How does a small protein hold on to a surface that mixes oily, aromatic side chains with charges of both signs? It has to cover the greasy parts closely without leaving any charge buried and unpaired. That is the problem posed by this site on a cyclin N-terminal domain-containing protein from Spirurina.

The target sequence, possibly one domain of the protein: MTAKSLNAVLDNFLVAVRFYHLAVSAMSVAGVTADISSSQATASGERQSAAAASVSAAAPSSSRWIFTHEQLMRVPSVREGMSPEEELKRRRVSASTIHQMADRLNHESRVRISQLCICAAMMHMHRFFVFHSFFKFDPRDIAAACLFLAGKSEECPRKLDHVVRVWWAIKFPHSPNLDNNVSFSLRLHEASQLIVTLENLVLQTIAFDLSVDIPHPYVLTHMQKFARDASGNRRISEIAYWFASDMLHMTNWGVRYTAKAIACVCIQMACLWAEFEVTAVYTKPAAKTLPCRYILNLEC

The starting minibinder, 73 residues long: DLSHPELLAEARRRLAGVDTLEGLDRLVLAYFRRVRAYMRRNGQRLDFTPDFRQAVPQAVVLANEFFDRMARR

Modelled complex:
Amino acid sequence: MTAKSLNAVLDNFLVAVRFYHLAVSAMSVAGVTADISSSQATASGERQSAAAASVSAAAPSSSRWIFTHEQLMRVPSVREGMSPEEELKRRRVSASTIHQMADRLNHESRVRISQLCICAAMMHMHRFFVFHSFFKFDPRDIAAACLFLAGKSEECPRKLDHVVRVWWAIKFPHSPNLDNNVSFSLRLHEASQLIVTLENLVLQTIAFDLSVDIPHPYVLTHMQKFARDASGNRRISEIAYWFASDMLHMTNWGVRYTAKAIACVCIQMACLWAEFEVTAVYTKPAAKTLPCRYILNLEC
Amino acid sequence: DLSHPELLAEARRRLAGVDTLEGLDRLVLAYFRRVRAYMRRNGQRLDFTPDFRQAVPQAVVLANEFFDRMARR
């Protein structure tokens, strides 16, 4: 077994967890030896993600990542002076970077990054910036870390060096190549260490909660419940799927509303676009208003 | 005879007077009808075209602005 084979294993999920453990130990200034002992007590490791840990303790699994408007007006970026409009623009930069990287990786790689993987990366990004400031973390760097993490957790793995090369080309368009000469090899190593460090910080921030609840499956489930016309159902579902992806890209709704509520809004938007008969969806004899629409309204 | 960017600007201006979810639905429907009319005048297909792809995120932004305003009340 070669050193290159062992380095390939370093890209798997267990290696990322090891780097996270080492990074957490290094950030604990006092008592490195004591930290190793206390890391066997898993509960104490979660105290360094106090905001994420308090969210986990206070809420059910899916709703622990749902924040009120007032809470989102108090995220670190906004508290440090960023306008809410600018904070949203920074989230959009991160989401756009995730998309651009996925497009480049899909063009240059045998392993396709699915829409589910892209949306998982966006959810990690949205959750990260509830607890961290855009003044301290470049949205493009966090985009790369989130995509790398999501690739591993959504079974679309990426080689770290490929992710880093694509990220570098997007971030530095005037110096896009990380070639194999000595100077670029050192920069590749430093860039790789940065992305791995940020991935570990993302993992810490989300308390290793790699499960994401996105609206796309609920579009299909809700349409099966509420519409019997198979051809109309498919068209509305396809259009709503596009709305669901843009909801995650263009808004912070991934941390404001449940995936079910987002799916209902996406179905409504699709029906409006297609001028799908509201009577077929809303006004049949047993029909009520679309239930998920009122769920979203009540939580506002 | 408005262009696509002018259609969005008009929808944004009207959004300020919308205080109900039903009103948001009517505004978005009207916006979509005008976008589709613009696309037909320019010989474009309606679904999954560049102008459809542009209208989707614009409607998402309109909805987000409505819900942000309602949350402040």
């Amino acid at each position: 077994m070669t050193a290159k084979s062992l380095n390939a294993v370093l890209d798997n999920f267990l290696v990322a967890v090891r780097f996270y453990h080492l990074a957490v130990s290094a950030m604990s200034v006092a008592g490195v030896t004591a930290d190793i002992s206390s890391s066997q007590a898993t509960a104490s490791g979660e105290r360094q993600s106090a905001a994420a840990a308090s969210v986990s303790a206070a809420a059910p699994s899916s709703s622990r990542w749902i924040f009120t408007h007032e809470q989102l007006m108090r995220v670190p970026s906004v508290r440090e002076g960023m306008s809410p409009e600018e904070e949203l623009k920074r989230r959009r930069v991160s989401a756009s970077t995730i998309h651009q990287m996925a497009d480049r990786l899909n063009h240059e790689s045998r392993v396709r990054i699915s829409q589910l993987c892209i949306c998982a990366a966006m959810m990690h990004m949205h959750r990260f910036f509830v607890f961290h400031s855009f003044f301290k973390f470049d949205p493009r760097d966090i985009a790369a870390a989130c995509l790398f993490l999501a690739g591993k957790s959504e079974e679309c793995p990426r080689k770290l060096d490929h992710v880093v090369r694509v990220w570098w080309a997007i971030k530095f368009p005037h110096s896009p190549n990380l070639d194999n000469n000595v100077s670029f090899s050192l920069r590749l190593h430093e860039a790789s260490q940065l992305i791995v460090t940020l991935e570990n910080l993302v993992l810490q921030t989300i308390a290793f909660d790699l499960s994401v609840d996105i609206p796309h499956p609920y579009v299909l489930t809700h349409m099966q419940k509420f519409a019997r016309d198979a051809s109309g159902n498919r068209r509305i579902s396809e259009i709503a799927y596009w709305f669901a992806s843009d909801m995650l890209h263009m808004t912070n709704w991934g941390v404001r509303y449940t995936a079910k509520a987002i799916a209902c809004v996406c179905i409504q938007m699709a029906c409006l676009w297609a001028e799908f008969e509201v009577t077929a969806v809303y006004t049949k004899p047993a029909a009520k208003t679309l239930p998920c629409r009122y769920i979203l309204n009540l939580e506002c | 005879d408005l262009s696509h960017p002018e259609l969005l600007a008009e929808a944004r201006r009207r959004l300020a007077g919308v205080d109900t979810l039903e009103g948001l639905d009517r505004l978005v429907l009207a916006y979509f009808r005008r976008v589709r009319a613009y696309m037909r005048r320019n010989g474009q297909r309606l679904d999954f075209t560049p102008d459809f792809r542009q209208a989707v995120p614009q409607a998402v932004v309109l909805a987000n602005e409505f819900f942000d305003r309602m949350a402040r009340r």

All structures and effects here come from computation, not experiment. The binder meets the target with its second and third helices and the loop between them. Each mutant makes one substitution in the working design, the best binder so far, and is compared with it.

What does D1E do to affinity for the target?

Prediction: It reduces it. The binder's first residue makes no lasting contact with the target as either aspartate or glutamate. Elsewhere, binder V56 loses touch with target D246, but the contacts offer no clear explanation.

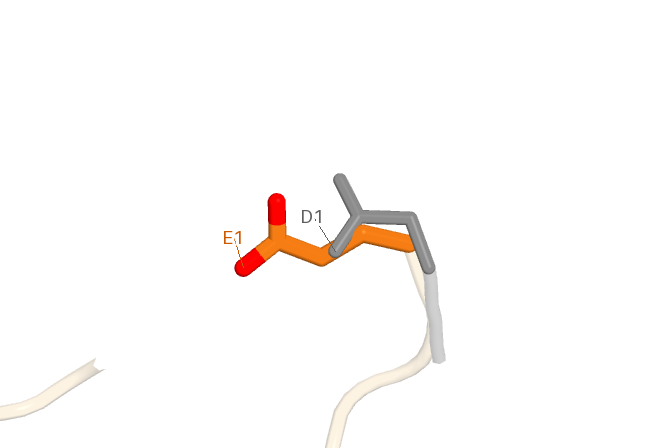
D1E, with the old side chain gray and the new one orange; target residues, blue in these close-ups, are too distant to appear here. Throughout, dashed lines are the polar contacts of just the one model drawn; the discussion ignores those that don't recur across predictions.

Can I order R36F without worrying about losing binding?

Prediction: No, binding likely drops sharply. In helix 2, R36 hydrogen-bonds to the backbone of target W273 and forms a salt bridge with target E275. Phenylalanine can do neither, which may be why the mutant has no reliable modelled pose.

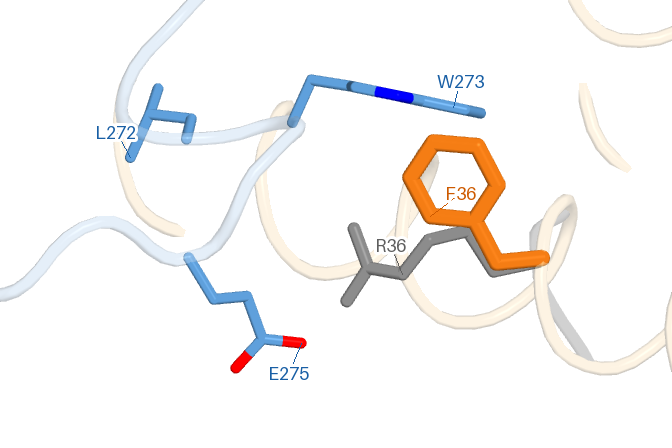
R36F overlaid on the earlier pose, beside target L272, W273 and E275.

True or false: relative to the working design, V60I would favor binding.

Prediction: True. Both residues sit against target F243, D246 and M247 from helix 3. Isoleucine keeps valine's branching and adds one carbon, so it probably fills the same space more snugly. V60I joins the working design.

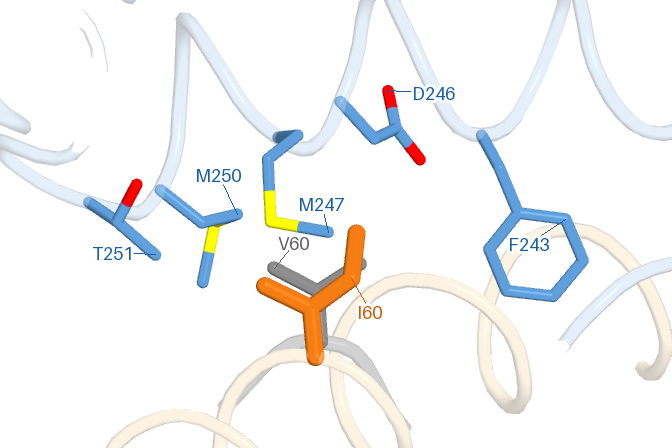
V60I among target F243, D246, M247, M250 and T251.

Would I60M hurt the binder's grip on the target?

Prediction: Yes, badly. Methionine still touches target F243 but trades D246 and M247 for W253 and C266. Some contacts form elsewhere, while binder V28 and F32 lose target M269 and F243, respectively. A long, unbranched chain seems to unsettle the surrounding fit, and isoleucine stays.

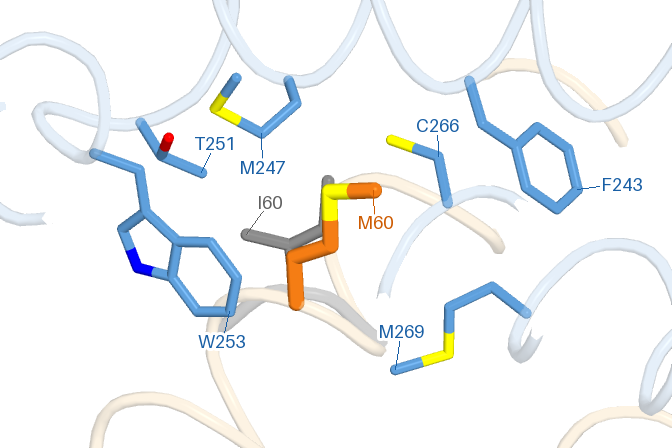
I60M with target F243, M247, T251, W253, C266 and M269.

What happens to affinity with R33Q?

Prediction: It falls. R33, in helix 2, forms a salt bridge with target E275, which neutral glutamine only grazes. Binder D47 also loses its links to target R235 and W273. The positive charge appears useful even with binder R36 serving the same glutamate.

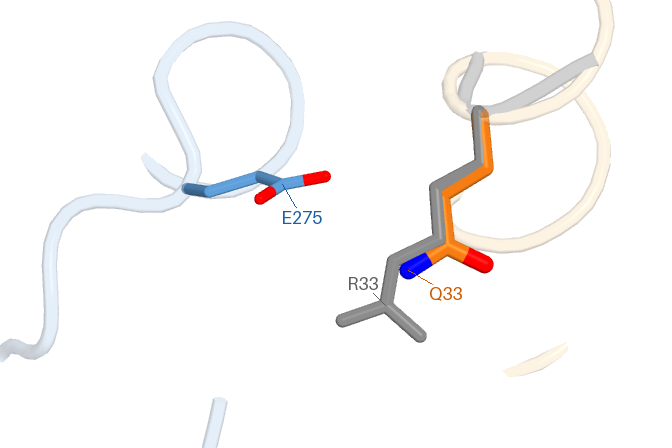
R33Q beside target E275.

Is R14L safe to order, as far as binding goes?

Prediction: Yes, binding should hold steady. Neither side chain engages the target from this spot in helix 1, and contacts gained and lost elsewhere apparently balance out. With no clear benefit, the working design keeps arginine.

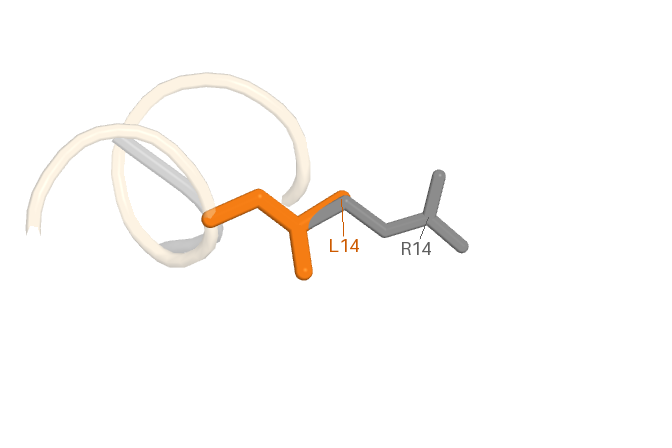
R14L, with no target residue near enough to draw.

True or false: F32I would strengthen binding.

Prediction: False; it would weaken binding greatly. The F32 ring extends from helix 2 to lie against target F243, L272 and W273. With isoleucine, the binder cannot be placed with confidence, suggesting that greasiness alone cannot replace the ring's reach and flat face.

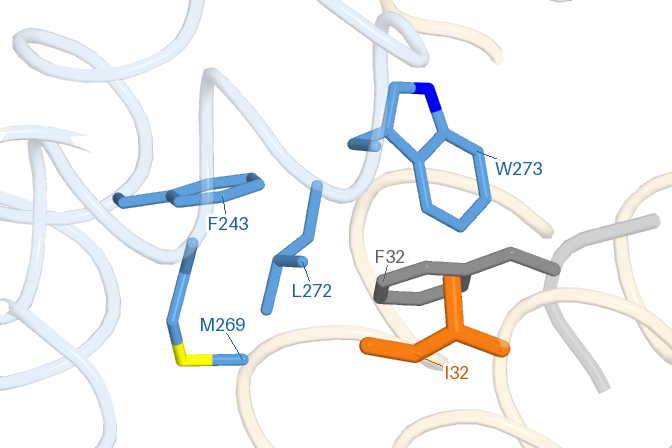
F32I with target F243, M269, L272 and W273.

Would F52V loosen the binder's hold?

Prediction: Yes, it would. In helix 3, F52 spans target I239, W242 and W273, whereas valine reaches only W273. The smaller side chain probably leaves part of this hydrophobic patch uncovered. The salt bridge from binder D47 to target R235 disappears too.

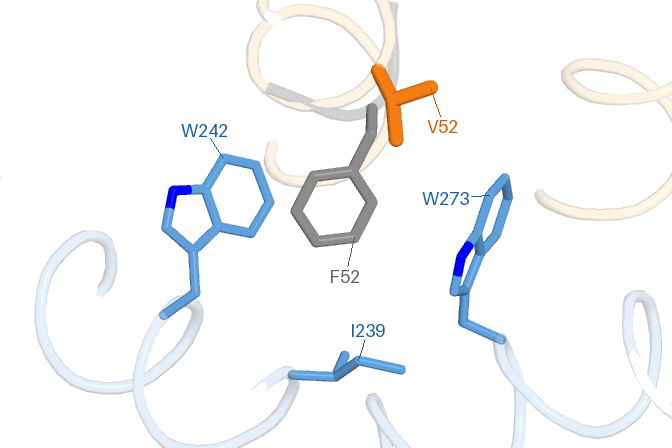
F52V with target I239, W242 and W273.

How does R53E affect affinity?

Prediction: It reduces it steeply. R53 rests on target W242 from helix 3, but glutamate finds no stable partner, and the binder adopts a different pose. Arginine's long chain and positive charge suit a tryptophan's electron-rich face, so reversing the charge plausibly removes an anchor.

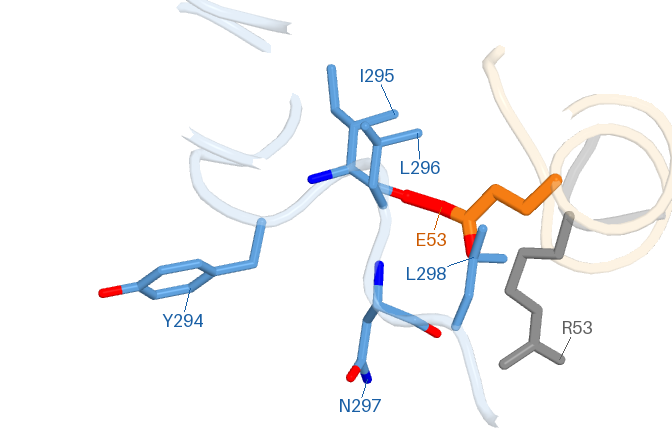
R53E in the mutant's pose, with target Y294, I295, L296, N297 and L298.

Can I make M39F without sacrificing binding?

Prediction: Yes, binding should stay about the same. M39, in helix 2, touches target W273, while phenylalanine makes no consistent contact. The binder shifts, and new contacts, including binder V56 with target W273, may offset those lost. Methionine is retained.

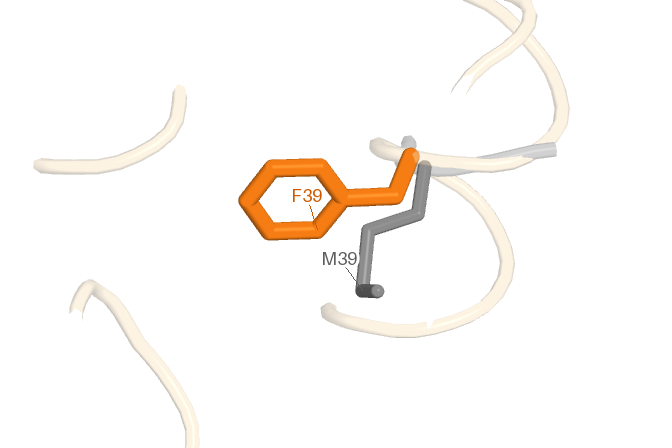
M39F in the mutant's pose, with no target residue within drawing range.

True or false: F32V would improve on the working design.

Prediction: False; it would strongly disfavor binding. As with isoleucine, no dependable pose emerges once the ring against target F243, L272 and W273 is gone. Both results suggest that compact, branched side chains cannot fill this space.

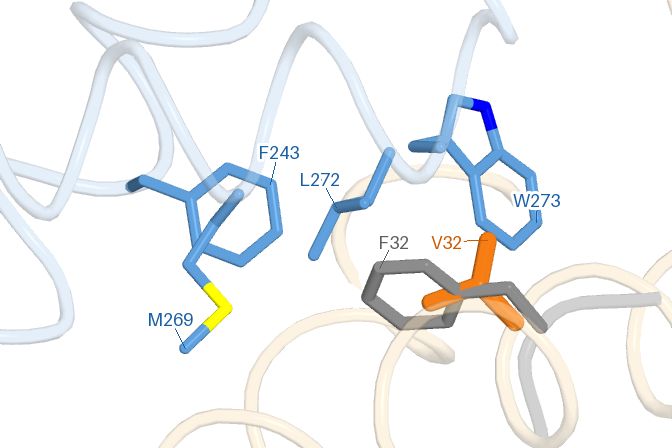
F32V overlaid on the earlier pose, with target F243, M269, L272 and W273.

Would the L46E mutant weaken the binder's grip?

Prediction: No, it would improve it. In the loop between helices 2 and 3, leucine merely brushes target W273. Glutamate forms a salt bridge with target R235 alongside binder D47, likely putting an underused position to work. Binder D47 also gains contact with target I239, and the backbone of binder F67 hydrogen-bonds to target R256. L46E is carried forward.

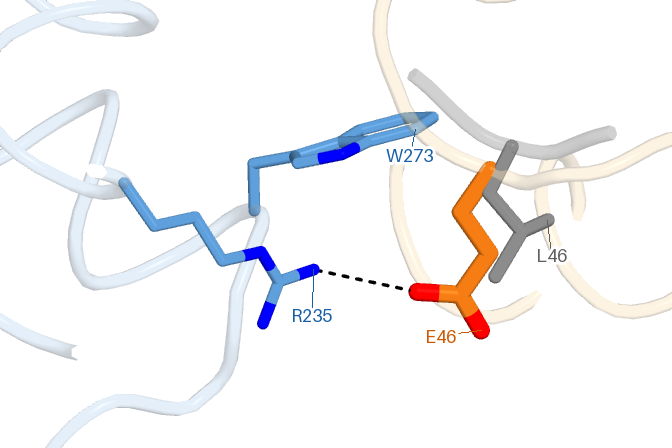
L46E with target R235 and W273.

What does V56T do to affinity?

Prediction: It lowers it drastically. V56, in helix 3, nestles against target W242, F243 and D246. With threonine, the binder docks differently, and the residue only skims target R92. The two side chains are nearly the same shape, so the likely problem is a polar hydroxyl against aromatic rings.

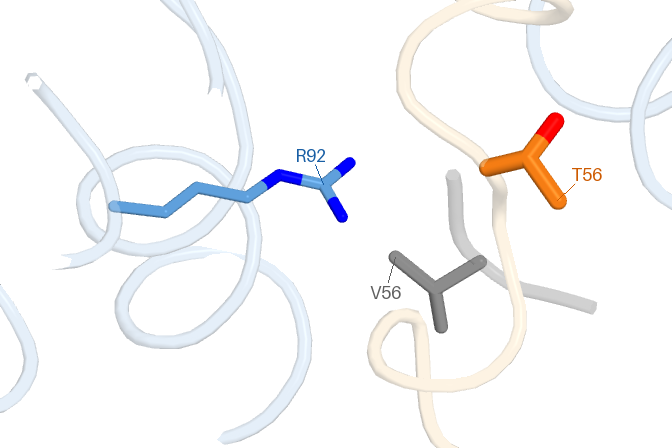
V56T in the mutant's pose, with target R92.

Could I order V56L and expect to keep binding?

Prediction: No, a large drop is likely. Leucine keeps target W242 and F243 but loses D246, and binder D47 and F48 both come away from target I239. Together with threonine, this suggests that the position is sensitive to shape as well as polarity.

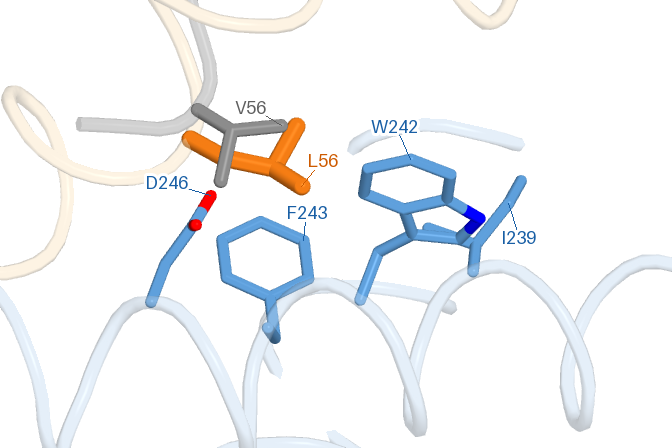
V56L with target I239, W242, F243 and D246.

True or false: F52M would favor binding to the target.

Prediction: False; binding would be much weaker. Like valine here, methionine keeps target W273 but misses I239 and W242. Binder R36 also loses its salt bridge with target E275. Neither a short chain nor a flexible one seems able to match the ring's breadth.

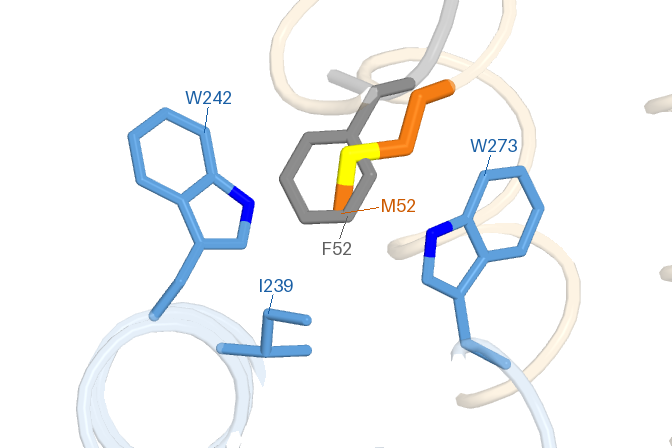
F52M with target I239, W242 and W273.

The best design overall carries V60I and L46E. It is predicted to bind far better than the start, with a confidently modelled interface.

Its sequence: DLSHPELLAEARRRLAGVDTLEGLDRLVLAYFRRVRAYMRRNGQREDFTPDFRQAVPQAIVLANEFFDRMARR

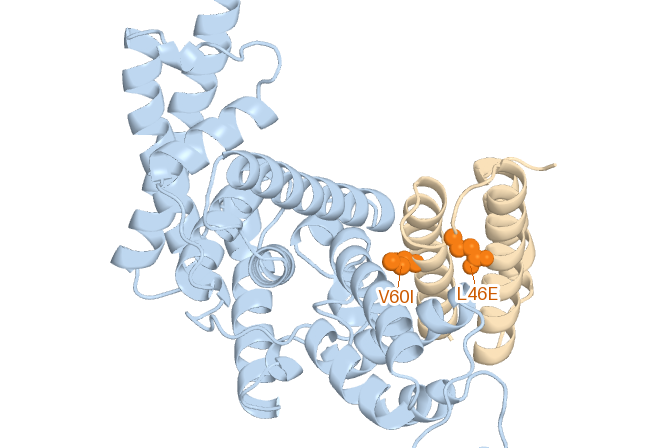
The final complex, with the target pale blue, the binder pale orange, and the side chains from V60I and L46E as orange spheres.

So what does this target want? The predictions favor a closely fitted hydrophobic center over target W242, F243 and W273. On the binder, that means phenylalanine at 32 and 52, small nonpolar valine at 56, branched isoleucine at 60, and arginine at 53 lying against target W242. Around that center, they favor complementary charges: binder R33 and R36 facing target E275, and binder E46 and D47 facing target R235.

Binder positions 14 and 39 tolerate the substitutions tried. The predictions argue against replacing the rings at 32 and 52 with aliphatic chains, adding polarity or bulk at 56, putting methionine at 60, or removing the positive charge at 33, 36 or 53.